Designing a minibinder against Transgelin-3

The target is Transgelin-3 from Mollusca: MSRAKKAGLGAEIERKMEQRYDKEEEAGVPSAIVSWINGIFEGTKNPTCPGCAMQQIHAYLQDGTNLCRLINKLLETDGKSAISYAKNVKSPFAAMGNIENFSKGCESFGLNKEALFQSNDLTEGKKGPFLNVINCLHSLGFLANSKMVLPAYTGQQTKYMEDD

The starting binder is: SRREERRRALREFYLLLRRLLRRNMPEYVEAFRENYRDDFGIDFDDDDDDDFDDDDFDFDDDDDFDDAFNFYKDLYEALASR

The two are predicted to dock like this:
């Protein structure tokens, strides 16, 4: 059965999210996120993200390990306890658990709950829901800036994301 | 013994987390069971494994046990705070 007709409002929301992702990509926000994460991991043994195409960011983040490494680095600079995570992800449960623990780490760092994303926004690899991941990391970067974490996150999103 | 205390703690925590997952994320319950068994060498949903001998539950390094267990402990706290 085709999904187009059952989707009504849901499909329209997802299409609008995809359009917003494309606008954020044009504005350079995913690229700024990648540069920021790679900068935070500079001089560490942590893997870096090889590019800023959505598929590259998804592959880099999807098992949650690099998200947990990121928030633990931020928590360390804020004098707070690290979160635990599965370093060898063998199942979708472990990936989900890493992403949930990342979200708790973000809250400990001071991120607003409304900025968080659901684990399946990341694990499913769909562009519309992936906007939530990008928005979360954008907010996290700004929060880190406010705490003087280096390197600074430099992403700039358009405040008035208009449907034209 | 220390082994028996660990086994009891693992069982009690398994049941707590399974209940929370059944309530909040039921699609992950089977994957959780498998992941917990892979990490600790025992399946608390299998009655035969509830009476495992010590060879089935063996950690070579206390740090490895703590790392694996702390992942689940932090996950429980994350989900319970929802």
């Amino acid at each position: 059965m085709s999904r187009a007709k059952k989707a009504g409002l849901g499909a329209e929301i997802e299409r609008k999210m995809e359009q917003r992702y494309d606008k954020e990509e044009e504005a350079g926000v995913p690229s700024a996120i990648v540069s920021w994460i790679n900068g935070i991991f500079e001089g560490t043994k942590n893997p870096t993200c090889p590019g800023c195409a959505m598929q590259q960011i998804h592959a880099y983040l999807q098992d949650g390990t690099n998200l947990c490494r990121l928030i633990n680095k931020l928590l360390e600079t804020d004098g707070k306890s690290a979160i635990s995570y599965a370093k060898n992800v063998k199942s979708p449960f472990a990936a989900m658990g890493n992403i949930e623990n990342f979200s708790k780490g973000c809250e400990s760092f001071g991120l607003n709950k409304e900025a968080l994303f659901q684990s399946n926004d990341l694990t499913e690899g769909k562009k519309g829901p992936f906007l939530n991941v990008i928005n979360c990391l954008h907010s996290l970067g700004f929060l880190a800036n406010s705490k003087m974490v280096l390197p600074a996150y430099t992403g700039q999103q358009t405040k008035y994301m208009e449907d034209d | 013994s220390r082994r028996e205390e660990r086994r009891r703690a693992l069982r009690e925590f398994y049941l707590l987390l399974r209940r929370l997952l059944r309530r909040n994320m039921p699609e992950y319950v089977e994957a959780f069971r498998e992941n917990y068994r892979d990490d600790f060498g025992i399946d608390f949903d299998d009655d035969d494994d509830d009476d495992f001998d010590d060879d089935d539950f063996d950690f070579d390094d206390d740090d490895d046990f703590d790392d694996a267990f702390n992942f689940y402990k932090d996950l429980y706290e994350a989900l319970a705070s929802r």

All structures and binding effects described here are computed predictions, not laboratory measurements.

1. The first design changes binder tyrosine 28 to isoleucine, in helix 2, and predicted affinity is far lower than at the start. Tyr28 lies against target Pro92, Phe93 and Met96, whereas the variant has no reliable placement. A shorter, branched side chain probably cannot cover this hydrophobic patch.

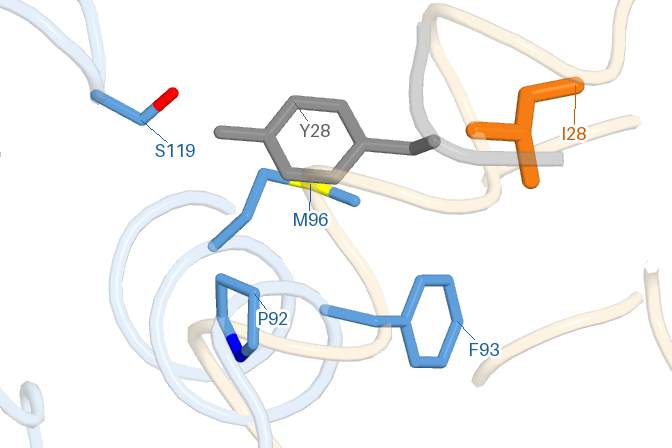
Tyrosine 28 (gray) to isoleucine (orange), overlaid on the earlier pose, with target Pro92, Phe93 and Met96 (blue). Only one of the repeated predictions is pictured each time, with dashes for its possible hydrogen bonds; a bond that most other predictions lack is treated as absent in the text.

2. In helix 3, leucine 75 to isoleucine and alanine 78 to arginine give a better predicted binder. Ile75 keeps target Phe93 and Gly97 but gives up Met96 and Glu100. Arg78 adds salt bridges to target Glu100 and Glu107, a plausible source of the gain, though neither substitution is tested alone. Both carry forward.

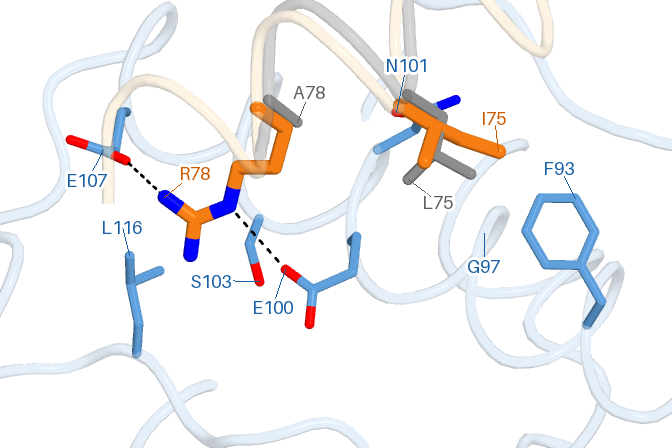
Leucine 75 to isoleucine and alanine 78 to arginine, with target Phe93, Gly97, Glu100 and Glu107.

3. Alanine 31 to aspartate, in helix 2, is expected to hurt relative to the best design so far. Ala31 touches target Pro92 and Phe93, while aspartate keeps only Phe93. In this setting, the lost nonpolar contact may explain the decline.

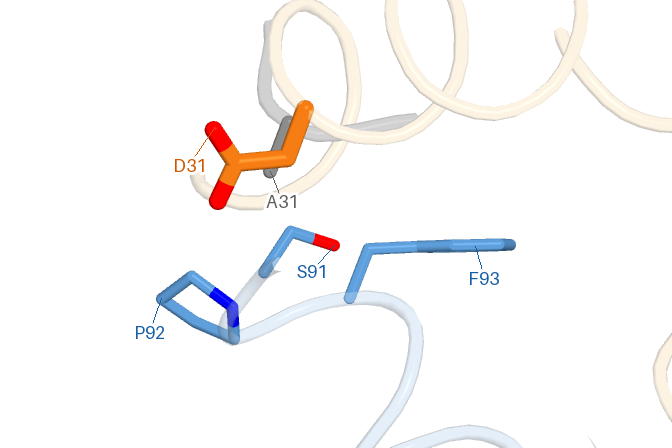
Alanine 31 to aspartate, with target Ser91, Pro92 and Phe93.

4. With phenylalanine 32 to lysine and arginine 78 to lysine, the modelled interface deteriorates sharply. No dependable binding arrangement emerges. Lys78 retains a positive charge, but Lys32 puts a charge where a ring met target Phe93, making it the likelier cause.

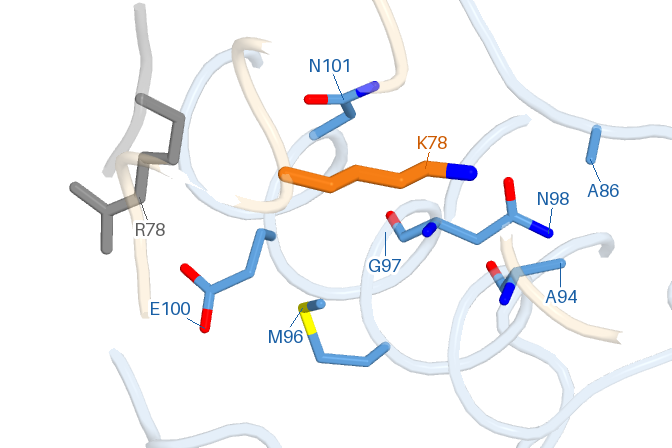
Arginine 78 to lysine, overlaid on the earlier pose, with target Met96, Glu100 and Asn101.

5. Tyrosine 72 to phenylalanine, in helix 3, is computed to be strongly unfavorable. Tyr72 rests against target Phe93, and without its hydroxyl the binder's position becomes uncertain. Since the ring remains, that contact does not explain the loss.

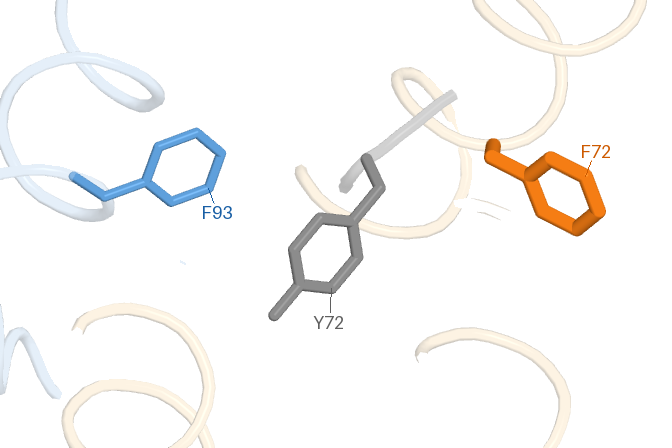
Tyrosine 72 to phenylalanine, overlaid on the earlier pose, with target Phe93.

6. Tyrosine 28 to isoleucine, now alongside Ile75 and Arg78, again gives a much poorer predicted binder. The variant cannot be placed reliably, suggesting that the revised helix 3 cannot make up for losing the ring over target Pro92, Phe93 and Met96.

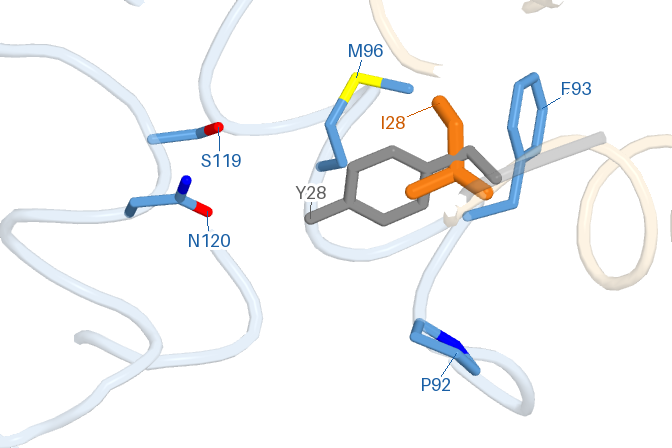
Tyrosine 28 to isoleucine, overlaid on the earlier pose, with target Pro92, Phe93 and Met96.

7. Combining asparagine 35 to aspartate with phenylalanine 71 to methionine leaves predicted affinity far lower. Asp35 keeps the hydrogen bond to target Ser91 but loses Phe93. Met71 reaches target Ser84, Tyr85 and Ala86 in the loop, but not the helical Ala94 and Gly97 that the ring also covered. Binder Ala31 loses its packing too, and either substitution could be responsible.

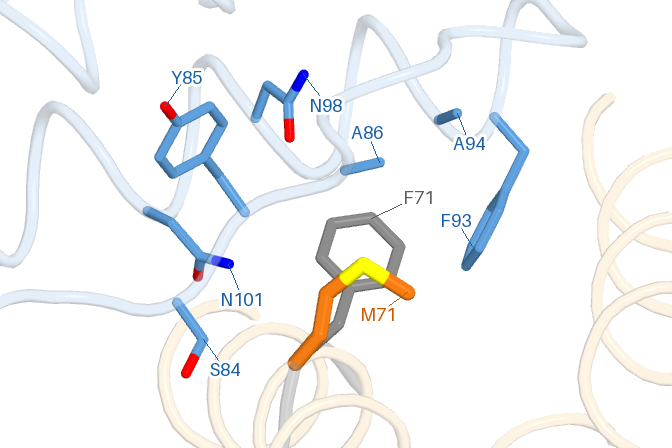
Phenylalanine 71 to methionine, with target Ser84, Tyr85, Ala86 and Ala94.

8. Methionine 25 to phenylalanine, in a binder loop, and tyrosine 72 to glutamine are together expected to hurt greatly. The original residues meet target Met96 and Phe93, respectively, and the variant has no trustworthy pose. A rigid ring may fit poorly at 25, while glutamine removes aromatic surface at 72.

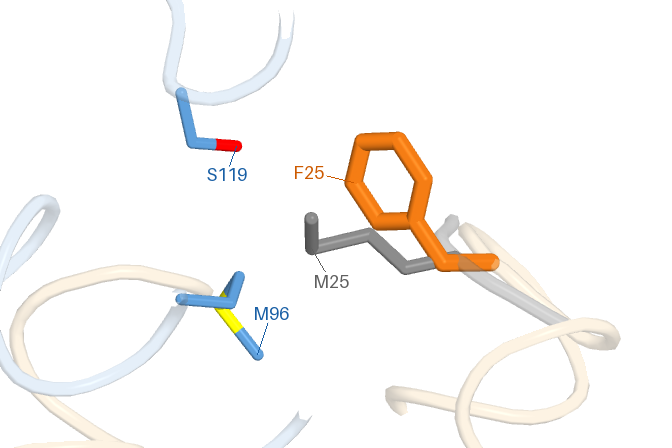
Methionine 25 to phenylalanine, overlaid on the earlier pose, with target Met96 and Ser119.

9. Methionine 25 to proline with arginine 78 to alanine is computed to be highly unfavorable. The binding geometry is unresolved. Proline constrains the loop and probably cannot reach target Met96, while alanine cannot form the salt bridges to target Glu100 and Glu107.

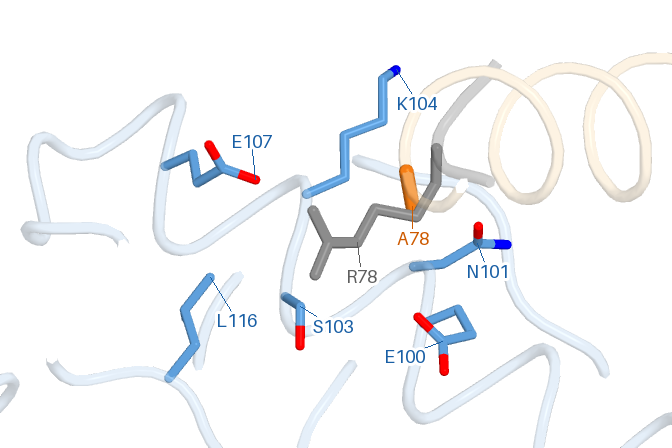
Arginine 78 to alanine, with target Glu100, Lys104 and Glu107.

10. After leucine 17 to tyrosine and methionine 25 to tyrosine, the modelled interface deteriorates severely. Leu17, in helix 1, only grazes target Phe93, and Met25 contacts target Met96. The larger rings might crowd this region, but without a credible pose the cause stays open.

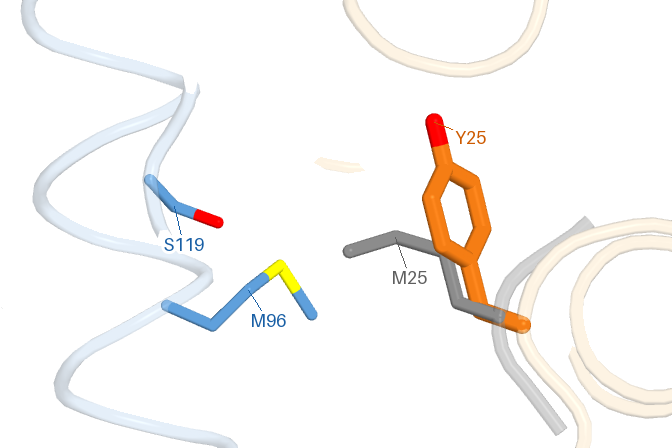
Methionine 25 to tyrosine, overlaid on the earlier pose, with target Met96 and Ser119.

11. Tyrosine 28 to glutamate and aspartate 74 to tyrosine yield a far poorer predicted binder, with no settled placement. Glutamate would bring charge to the target's hydrophobic patch around Phe93. Removing Asp74 also sacrifices a carboxylate that hydrogen bonds to target Ser84 and pairs with Lys104. Both changes may contribute.

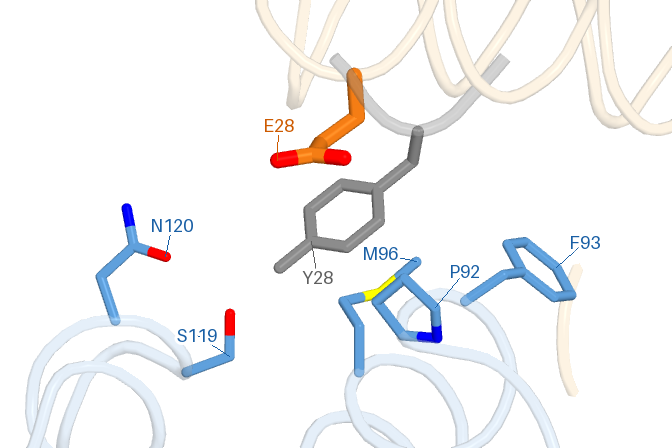
Tyrosine 28 to glutamate, overlaid on the earlier pose, with target Pro92, Phe93 and Met96.

12. For glycine 41 to proline plus arginine 78 to alanine, predicted affinity is much lower and the pose is uncertain. Gly41 has no lasting contact with the target, so proline may act by distorting the binder's loop. Losing the salt bridges to target Glu100 and Glu107 could add to the cost.

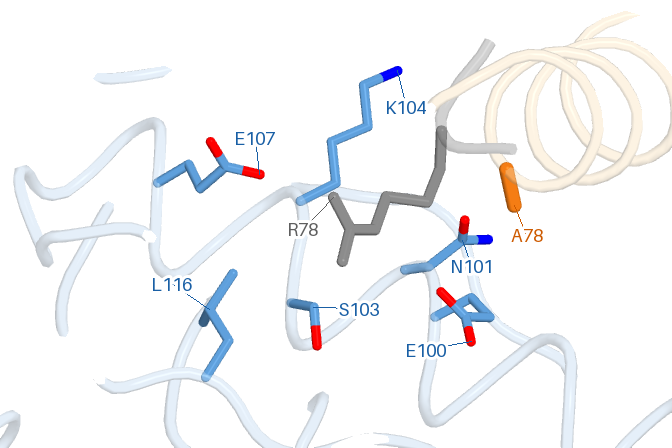
Arginine 78 to alanine, overlaid on the earlier pose, with target Glu100, Lys104 and Glu107.

13. Phenylalanine 32 to tryptophan with leucine 79 to histidine is expected to hurt badly. No convincing complex is predicted. Tryptophan may be too large for the space beside target Phe93, and histidine alters the end of helix 3, where leucine lay against target Glu100.

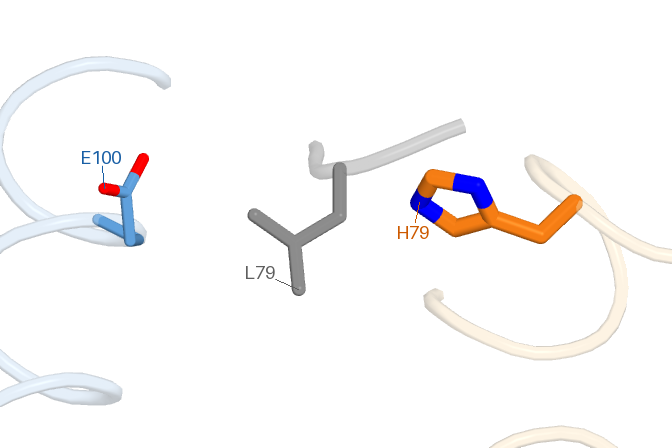
Leucine 79 to histidine, overlaid on the earlier pose, with target Glu100.

14. With asparagine 35 to aspartate alone, in helix 2, the modelled interface improves. Asp35 keeps the hydrogen bond to target Ser91 and the contact with Phe93, and now also touches Lys90, whose positive charge probably suits a carboxylate. This suggests that the loss in design 7 came from Met71 or from the combination. Asp35 carries forward.

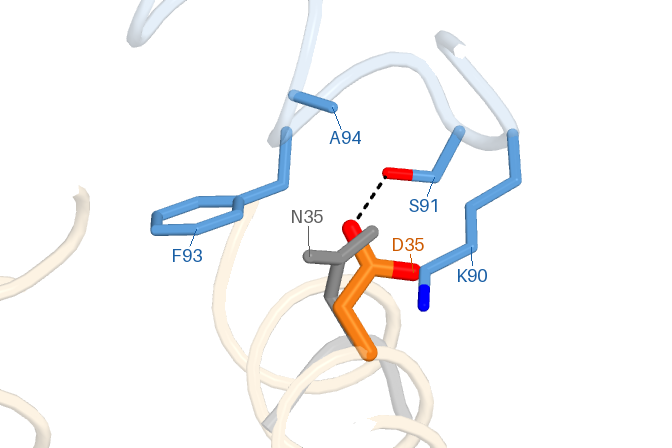
Asparagine 35 to aspartate, with target Lys90, Ser91 and Phe93.

15. Tyrosine 28 to phenylalanine with aspartate 74 to leucine is computed to be very unfavorable against the best design so far. The binder shifts, neither new residue stays in contact with the target, and binder Glu77 loses its salt bridge to target Lys104. Leucine cannot replace the polar bonds of Asp74, though the missing hydroxyl at 28 may matter as well.

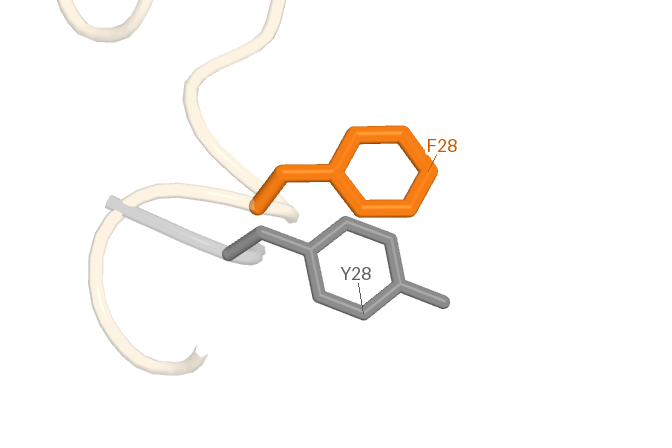
Tyrosine 28 to phenylalanine, with the old binder overlaid on the new pose and no target residue near enough to draw.

16. Phenylalanine 32 to tyrosine makes a much poorer predicted binder. One added hydroxyl is enough to leave the pose in doubt. The space where Phe32 meets target Phe93 is probably too tight or too nonpolar to accept it.

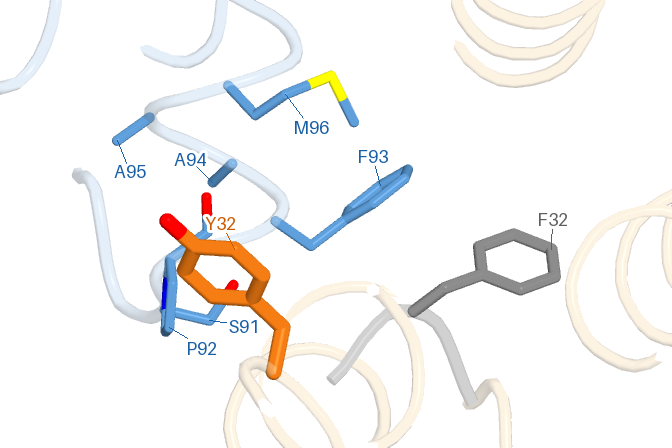
Phenylalanine 32 to tyrosine, overlaid on the earlier pose, with target Pro92, Phe93 and Met96.

17. With alanine 31 to aspartate and aspartate 74 to asparagine, predicted affinity is higher. Asp31 touches target Ser91 as well as Phe93. Asn74 trades the bonds to target Ser84 and the Lys104 salt bridge for hydrogen bonds to Asn101 and Lys104. Binder Asp67 takes over target Ser84, and binder Asp38 pairs with target Lys90. Asp31 alone was unfavorable in design 3, so Asn74 may drive the gain, but the intervening change at 35 prevents firm credit. Both substitutions carry forward.

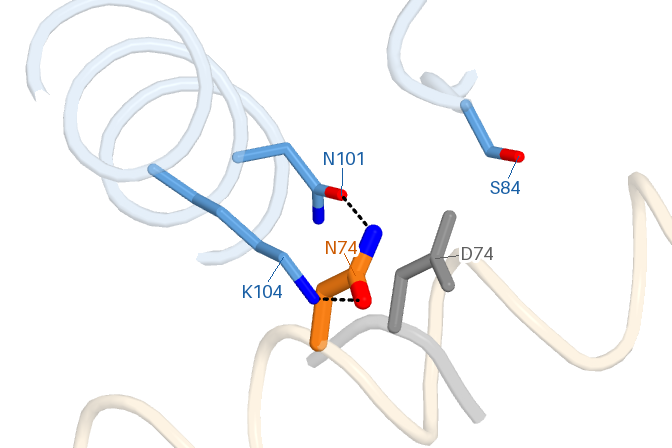
Aspartate 74 to asparagine, with target Ser84, Asn101 and Lys104.

18. Arginine 8 to glutamate, in helix 1, and glycine 41 to proline are together expected to hurt severely. Neither original residue steadily touches the target, so contacts do not explain why the variant lacks a reliable pose. A disturbed binder fold is one possibility.

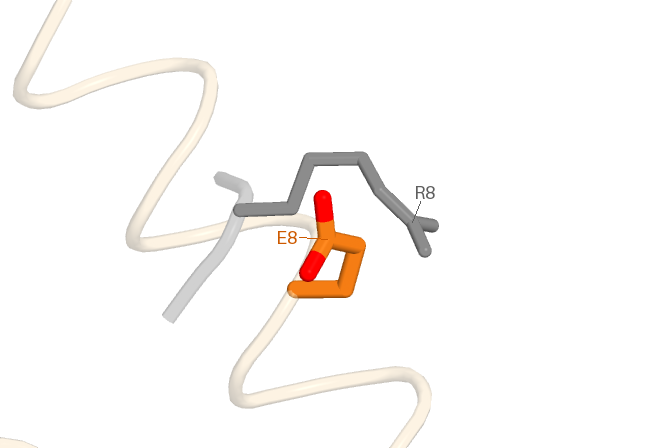
Arginine 8 to glutamate, overlaid on the earlier pose, with no target residue near enough to draw.

The best design overall is design 17, a far better predicted binder than the start, with a confidently modelled interface. It carries Asp31, Asp35, Asn74, Ile75 and Arg78: SRREERRRALREFYLLLRRLLRRNMPEYVEDFREDYRDDFGIDFDDDDDDDFDDDDFDFDDDDDFDDAFNFYKNIYERLASR

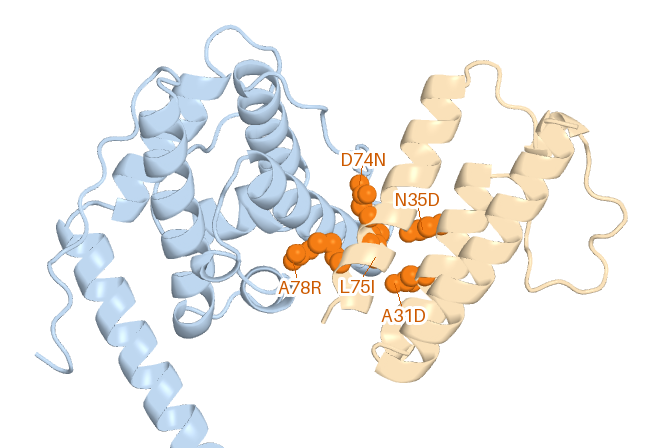
The final complex, with the target pale blue, the binder pale orange and side chains that differ from the start as orange spheres.

The predictions favor a close hydrophobic fit around target Phe93, supplied by binder Leu21, Tyr28, Phe32, Tyr72 and Ile75. Binder Met25 and Tyr28 cover target Met96, while binder Phe71 spans the target's loop around Tyr85 and the neighboring helix. The exact ring matters: even adding a hydroxyl at 32 or removing one at 72 is strongly disfavored.

Around this core, the predictions favor complementary polar side chains. Binder Asp35 hydrogen bonds to target Ser91, and binder Asp38, Asp67 and Glu77 pair with target Lys90, Lys87 and Lys104, respectively. A neutral amide at binder position 74, accompanied by Asp31, serves target Asn101 and Lys104. Binder Arg78 reaches target Glu100 and Glu107, with binder Arg82 also pairing with Glu100.

The predictions argue against replacing the binder's aromatic residues at 28, 32 and 72, and probably 71. Replacing Met25 or Arg78, placing leucine or tyrosine at 74, and putting proline at 41 also look best avoided, although that evidence comes only from paired substitutions.